# Side-chain edits in a minibinder for an ATP/GTP-binding protein

The target is an ATP/GTP-binding protein from leotiomyceta.

Target sequence: MAAPEQQPSKPVIPDVLVPLLQRTEADPRPIVVMTCGIAGAGKSTLAKAIAASPHNFTRLSIDNILFSRHGLYGTDYPPSLLATYQDEADSIFHSETKSQLLEKINLVLDRAFYAKADRDEYRSLAEQAGARVVLVFLEASRDVLWRRIQQRKAAGRDADSALEIPEELLDSYLAGFERPVGEGEVVLQVA

Starting binder sequence: GFDELIALLLEAYEQRSPKLANKIIRMYFKKHEEAIAKGAPKEEIEHYKDSVELASLAALALR

Computed backbone of the complex, before any changes:
Amino acid sequence: MAAPEQQPSKPVIPDVLVPLLQRTEADPRPIVVMTCGIAGAGKSTLAKAIAASPHNFTRLSIDNILFSRHGLYGTDYPPSLLATYQDEADSIFHSETKSQLLEKINLVLDRAFYAKADRDEYRSLAEQAGARVVLVFLEASRDVLWRRIQQRKAAGRDADSALEIPEELLDSYLAGFERPVGEGEVVLQVA
Amino acid sequence: GFDELIALLLEAYEQRSPKLANKIIRMYFKKHEEAIAKGAPKEEIEHYKDSVELASLAALALR
């Protein structure tokens, strides 16, 4: 077991995305990756992989904004402040996205993008700033998502997600999700 | 039980509205505070505390 040649598993950017993450002389526009998917689909894992790649992406995560400012719900602040802090995090995410777009840098926007109206808003912001949008939809079956939700609950909350959807709400949560169709999305199947 | 709360949270998911979910959290937090101030039975106080937690978890899932 102490064999140093054993390499830990690393997040991998799927091959289909790699050419889309490249600014070139022919298309030098800044690139904005928008992750999209249900909680537990792997959005933060992909976003972190993109940010760690040599393509010079900055990751902006709505969950991380909340965590970095206030810590963990239930541990570091009471329920009475959650709604206020969530509204604050949404506001900061929006203003920081606009600010970063002015700097003409590559961004990965790490949030659920659960509603099409949200996706339309951020696509419009990015394109009006001269960026090219890559919408990545992480598609997973109900069974895969439920398993991942239970695994995260057992592991405890962290900065990337407090994913503890009660089972009674799961089907309605999934049904409310506006999956992208005809939005130019790159679909990644999650196992 | 939680019937009224669940109906409100289903609406927040149907509308894809983190703001509606946050409004529900505030509503039930106010119910929790009022129950404490009135000296309501412990079961009622705990019911509203649990309601705030359920609403909070539902709201976090929308981010």
């Amino acid at each position: 077991m102490a064999a140093p040649e054993q390499q830990p598993s690393k997040p991998v950017i799927p091959d289909v995305l790699v050419p889309l993450l490249q600014r070139t002389e022919a298309d030098p526009r800044p690139i904005v990756v928008m992750t999209c998917g249900i909680a537990g689909a792997g959005k933060s894992t992909l976003a972190k992989a993109i940010a760690a790649s040599p393509h010079n992406f900055t990751r902006l995560s709505i969950d991380n904004i909340l965590f970095s400012r206030h810590g963990l719900y239930g541990t570091d602040y009471p329920p009475s402040l959650l709604a206020t802090y969530q509204d604050e995090a949404d506001s900061i995410f929006h203003s920081e996205t606009k600010s970063q777009l002015l700097e003409k840098i590559n961004l990965v926007l790490d949030r659920a993008f659960y509603a099409k109206a949200d996706r339309d808003e951020y696509r419009s912001l990015a394109e009006q700033a001269g960026a090219r949008v890559v919408l990545v939809f992480l598609e997973a079956s109900r069974d895969v998502l439920w398993r991942r939700i239970q695994q995260r609950k057992a592991a405890g909350r962290d900065a990337d997600s407090a994913l503890e959807i009660p089972e009674e709400l799961l089907d309605s949560y999934l049904a409310g999700f506006e999956r992208p169709v005809g939005e130019g999305e790159v679909v990644l199947q999650v196992a | 039980g939680f019937d009224e709360l669940i109906a409100l949270l289903l609406e927040a998911y149907e509308q894809r509205s983190p703001k509606l979910a946050n409004k529900i959290i505030r509503m039930y937090f106010k119910k929790h505070e009022e129950a404490i101030a009135k000296g309501a039975p412990k079961e009622e106080i705990e019911h509203y505390k649990d309601s705030v937690e359920l609403a909070s978890l539902a709201a976090l899932a929308l981010r």

Every structure and every effect on binding described here is computed, not measured.

## 1. R63->F

Is the R63->F variant predicted to bind more strongly or more weakly than the starting sequence?

Prediction: Neither, about on par. At the binder's C-terminus, phenylalanine gives up arginine's salt bridge to target D90 but keeps the backbone hydrogen bond to target A112. It also removes a positive charge near target R111, which may offset the loss. The starting binder remains the parent sequence.

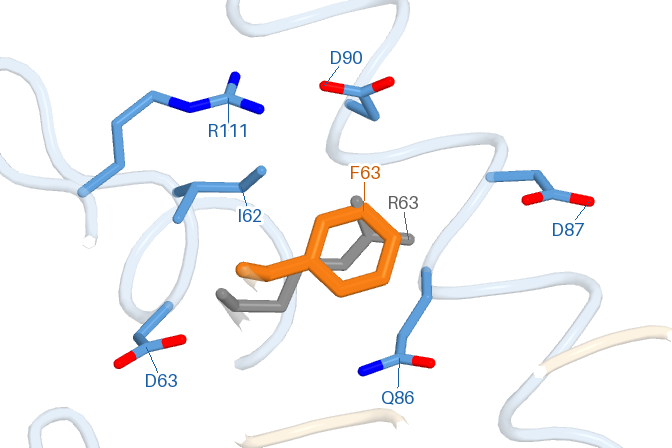
R63->F, with the old side chain in gray, the new one in orange and target residues, including I62, D90 and R111, in blue. Only one of the repeated predictions is pictured each time, with dashes for its possible hydrogen bonds; a bond that most other predictions lack is treated as absent in the text.

## 2. L60->Y

Is tighter or looser binding expected after L60->Y?

Prediction: Looser. In the binder's third helix, L60 rests against target Y73 and L82. Tyrosine may be too large for this spot, though the variant cannot be placed reliably enough to tell. The parent sequence keeps leucine.

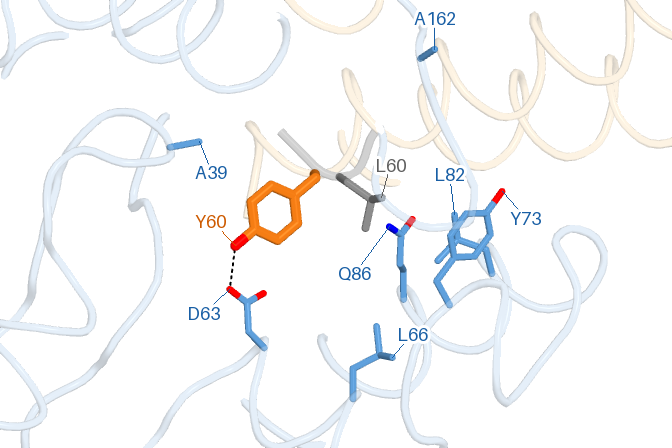
L60->Y with target L66, Y73 and L82.

## 3. R16->K

Would you expect R16->K to be a gain or a loss for binding?

Prediction: Seemingly a loss. From a binder loop, R16 touches target Y114, A115, G176 and E178 and hydrogen-bonds to the G176 backbone. The variant's contacts are uncertain. Lysine preserves the charge, so arginine's reach or flat guanidinium group probably matters. R16 stays.

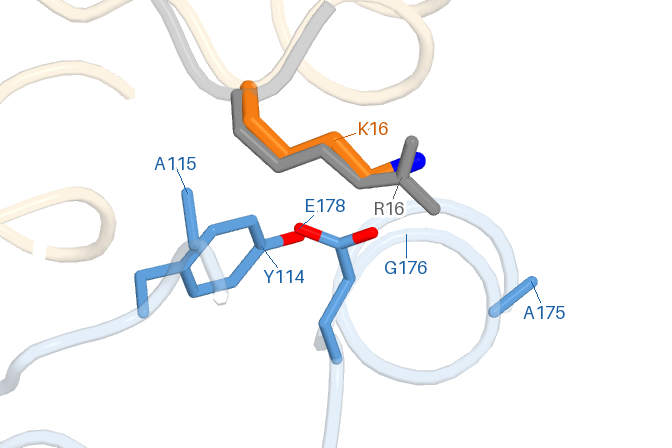
R16->K with target Y114, G176 and E178.

## 4. R16->Y

Is the R16->Y variant modelled as a stronger or weaker binder than the parent sequence?

Prediction: Much weaker. No dependable bound arrangement emerges. A rigid, neutral ring presumably cannot reproduce arginine's fit along target Y114 and E178 or its hydrogen bond to target G176. The edit is dropped.

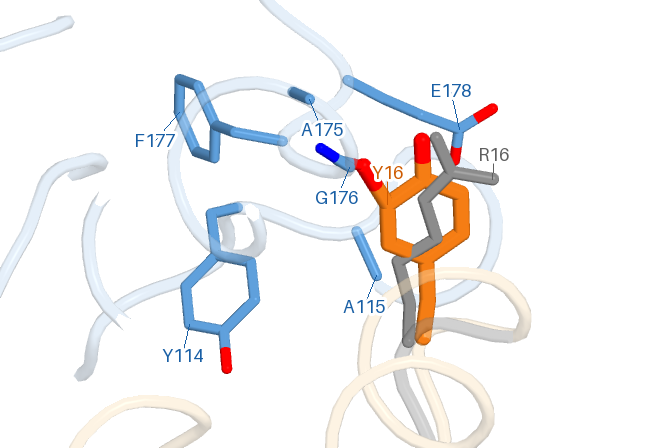
R16->Y with target Y114, G176, F177 and E178.

## 5. L60->H

Tighter or looser predicted binding after L60->H?

Prediction: Neither, really. Histidine trades leucine's contacts with target Y73 and L82 for hydrogen bonds to target D63 and the backbone of target L163. Binder L54 also picks up target L169. These replacements may explain why this smaller polar ring is tolerated where tyrosine is not. The parent sequence is unchanged.

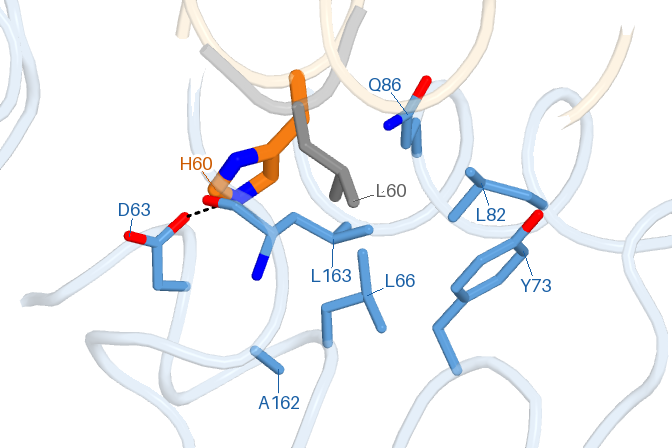
L60->H with target D63, Y73, L82 and L163.

## 6. L9->Y

Does L9->Y come out as a gain or a loss for computed binding?

Prediction: Seemingly a large loss. L9, in the binder's first helix, makes a hydrophobic contact with target L169. A bulkier ring with a polar tip may fit poorly there, but the modelled complex is too uncertain to show this. L9 is retained.

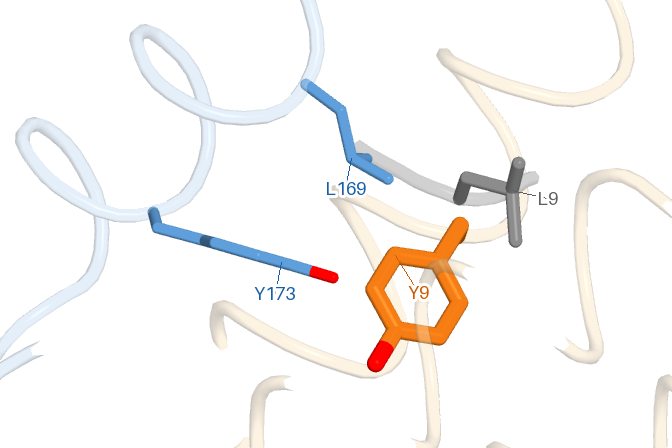
L9->Y with target L169 and Y173.

## 7. R16->F

Is the R16->F variant expected to be a stronger or weaker binder than the parent sequence?

Prediction: Much weaker. Phenylalanine's side chain cannot donate the hydrogen bond that arginine gives target G176, and the variant has no trustworthy placement. Together, the substitutions at binder position 16 suggest that neither charge nor bulk alone is enough. Arginine remains.

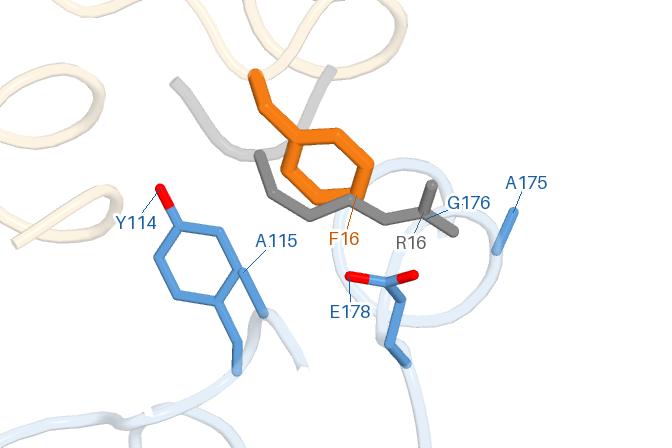
R16->F with target Y114, A115 and G176.

## 8. N22->F

Is modelled binding tighter or looser after N22->F?

Prediction: Far looser. N22, in the binder's second helix, hydrogen-bonds to target D87 and the backbone of target A83. Where the variant sits is unclear, but a large nonpolar ring would likely leave those polar groups without a partner. The edit is set aside.

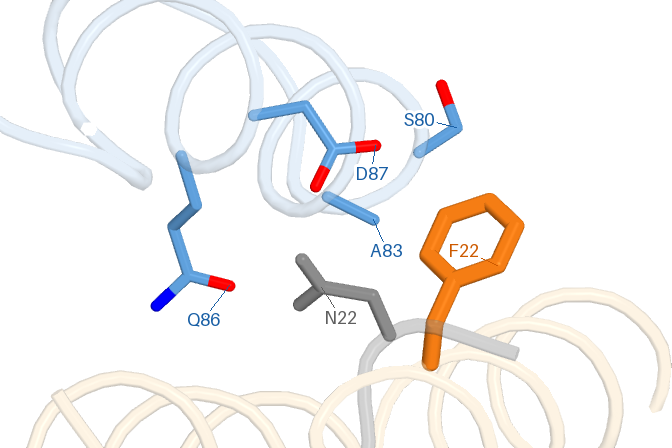
N22->F with target A83, Q86 and D87.

## 9. A61->L

Would you predict a gain or a loss for binding from A61->L?

Prediction: Seemingly a large gain. In the binder's third helix, alanine touches target I165 and Y173. Leucine leaves I165 and reaches target L145 and I149, keeping both the contact and the backbone hydrogen bond with Y173. It probably fills hydrophobic space that a methyl group leaves empty.

Elsewhere, binder F2, I6 and L10 gain contacts with target L163, P166 and E168, respectively, while binder E53 loses its hydrogen bond to target Y73. This variant becomes the parent sequence.

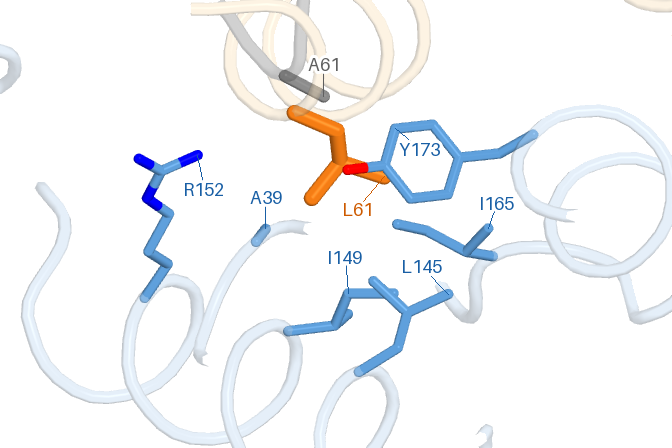
A61->L with target L145, I149, I165 and Y173.

## 10. P18->M

Is the P18->M variant predicted to be a stronger or weaker binder than the parent sequence?

Prediction: Stronger. Proline, in the binder's second helix, has no lasting contact with the target, whereas methionine lies against target Q86 and D90. Its long, flexible side chain plausibly extends the interface. Among other shifts, binder R26 gains a hydrogen bond to the backbone of target A83, and binder L54 loses target L169. M18 is carried forward with L61.

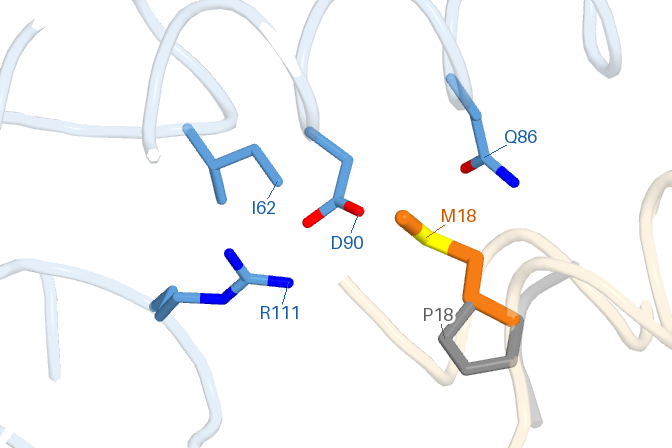
P18->M with target Q86, D90 and R111.

## 11. L10->K

Tighter or looser computed binding after L10->K?

Prediction: Tighter. In the binder's first helix, leucine contacts target E168 and L169. Lysine lies along target E168 and S172 and forms a salt bridge with E168, which binder I6 now touches too. A positive charge appears to suit this acidic spot better than a purely hydrophobic group. K10 joins the parent sequence.

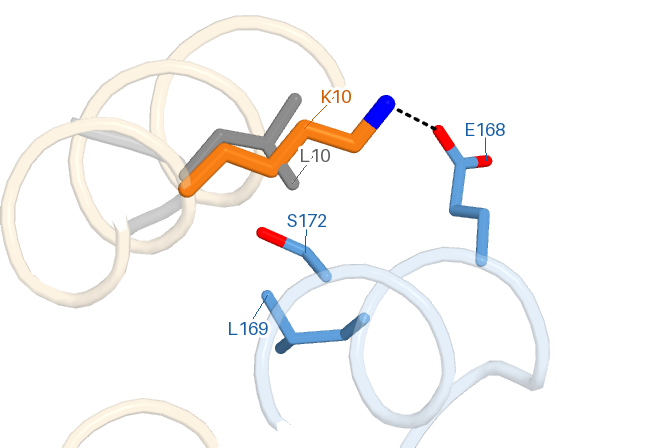
L10->K with target E168, L169 and S172.

## 12. N22->Q

Should we expect a gain or a loss for binding from N22->Q?

Prediction: Seemingly a large loss. In the current parent sequence, N22 hydrogen-bonds to target Q86 and D87. Glutamine loses both bonds and touches only target A83. The salt bridge from binder R26 to D87 also disappears, as does the contact of binder M18 with target D90. Since both side chains are amides, length seems critical here. N22 stays.

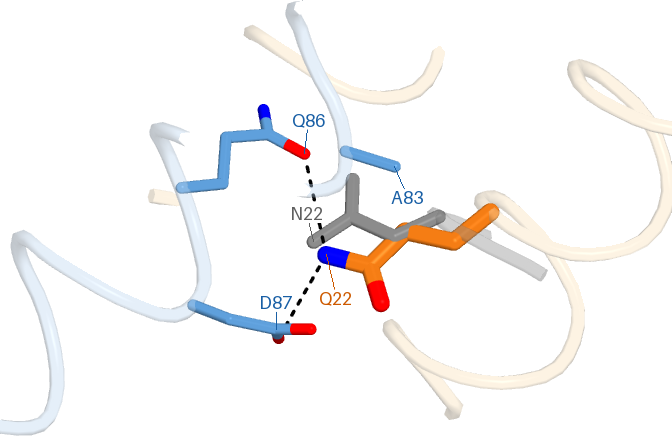
N22->Q with target A83, Q86 and D87.

## 13. R26->F

Does the R26->F variant bind more strongly or more weakly than the parent sequence, as modelled?

Prediction: More weakly. From the binder's second helix, phenylalanine keeps arginine's contact with target A83 and adds target T84, but forfeits the salt bridge to target D87. Other contacts shift in both directions, including a new salt bridge from binder R16 to target E178. The lost pairing with D87 is a likely cause of the decline. The edit is not kept.

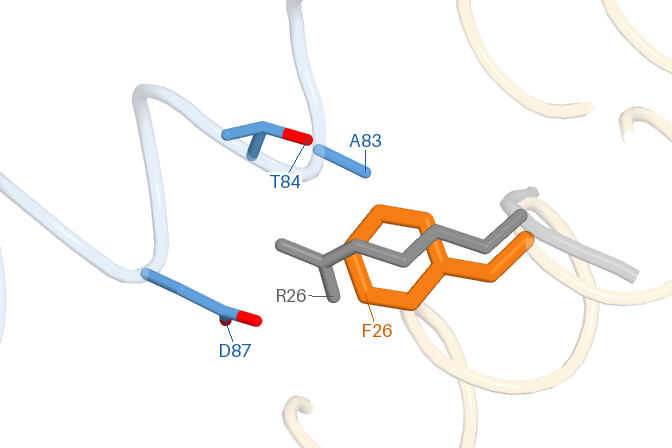
R26->F with target A83, T84 and D87.

## 14. I6->E

Is binding predicted to tighten or loosen after I6->E?

Prediction: Neither, really. I6, in the binder's first helix, touches target P166 and E168. Glutamate keeps the P166 contact but brings a negative charge close to E168. The contacts do not explain why this carries no clear cost. The parent sequence retains I6.

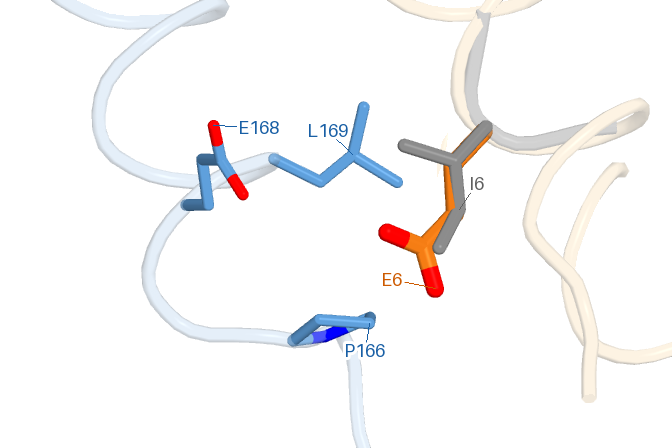
I6->E with target P166, E168 and L169.

## 15. L57->H

Is L57->H a gain or a loss for predicted binding?

Prediction: Seemingly neither; a wash. In the binder's third helix, histidine preserves leucine's contact with target I165 and adds a hydrogen bond to target Y73. Binder K19 also forms a salt bridge with target D90. The cost of taking a polar ring out of water may cancel these additions. L57 remains.

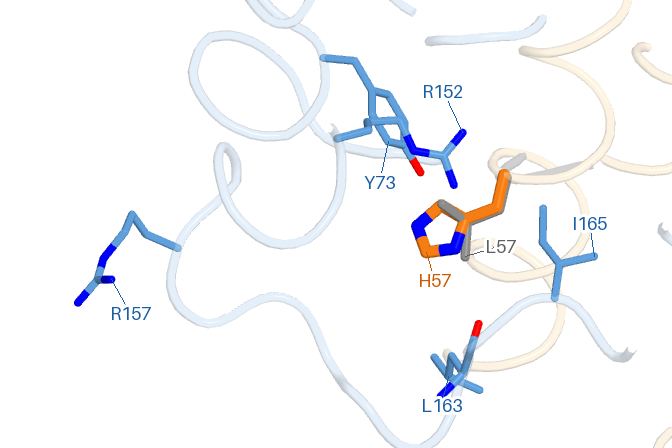
L57->H with target Y73 and I165.

## 16. F29->S

Is the F29->S variant computed to be a stronger or weaker binder than the parent sequence?

Prediction: Neither, about level with it. F29, in the binder's second helix, leans on target S80, which serine only grazes. Binder I25 meanwhile gains a contact with target L82. The ring appears dispensable, but the edit is not carried forward.

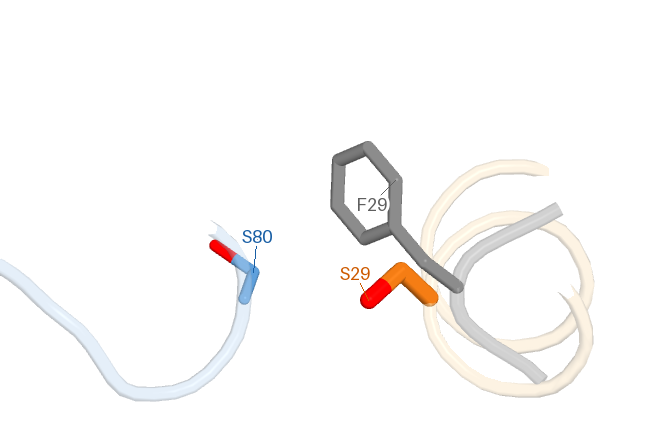
F29->S with target S80.

## 17. S56->Y

Tighter or looser modelled binding after S56->Y?

Prediction: Far looser. In the binder's third helix, S56 nestles among target Y73, P79 and L82 and hydrogen-bonds to the P79 backbone. Tyrosine still touches Y73 and L82 but loses both links to P79. Contacts also change as far away as binder I6 and R63, suggesting that the ring's bulk shifts how the binder sits. Serine is kept.

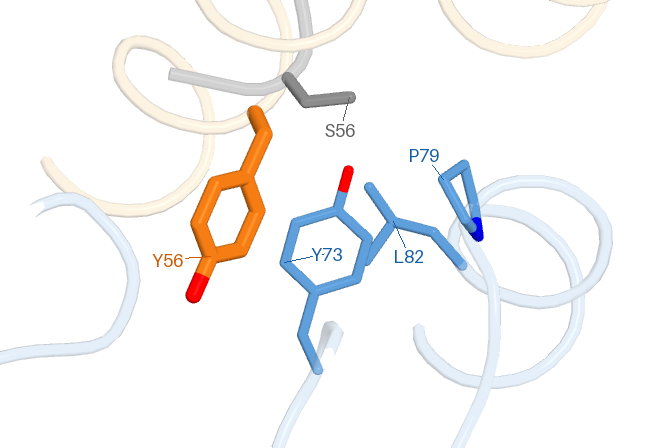
S56->Y with target Y73, P79 and L82.

## 18. I25->K

Would you expect binding to gain or lose from I25->K?

Prediction: Seemingly a large loss. I25, in the binder's second helix, sits against target A83, while lysine merely brushes target P79, L82 and A83. Binder N22 also loses its hydrogen bond to target Q86, and binder S56 its contact with target Y73. A charged group probably suits this nonpolar patch poorly. The parent sequence stands.

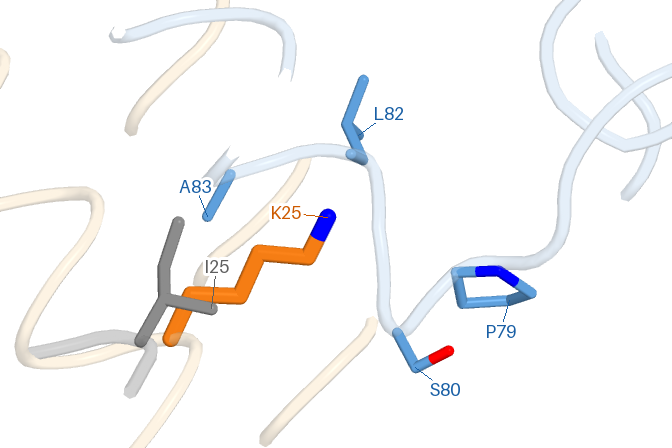
I25->K with target P79, L82 and A83.

## The best-ranked design

The best design is variant 11, which combines A61->L, P18->M and L10->K. It is predicted to bind far better than the start, and its interface is modelled with confidence.

Final binder sequence: GFDELIALLKEAYEQRSMKLANKIIRMYFKKHEEAIAKGAPKEEIEHYKDSVELASLAALLLR

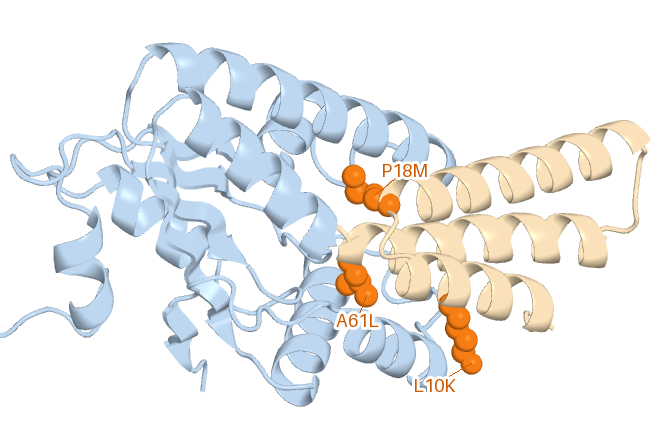
The whole final complex, with the target in pale blue, the binder in pale orange and the changed side chains K10, M18 and L61 as orange spheres.

## What this target wants from a binder

The predictions favor aliphatic side chains on the target's nonpolar patches: binder L61 at target Y173, binder L9 at target L169 and binder I25 at target A83. L61 also reaches target L145 and I149 when introduced, although those contacts are not seen in the final design. At binder position 18, methionine is preferred to proline and reaches target Q86 and D90.

They also favor closely matched polar partners. Binder K10 and R26 pair with target E168 and D87, respectively. Binder R16 and S56 hydrogen-bond to the target backbone at G176 and P79, and the short amide of binder N22 links target Q86 and D87.

There is latitude at binder positions 6, 29, 57, 60 and 63, each of which accepts a substitution with little predicted change. The predictions argue against large aromatic rings at binder positions 9, 16, 22, 26, 56 and 60, and against lysine at 25. At binder R16 and N22, they favor avoiding even the conservative swaps to lysine and glutamine.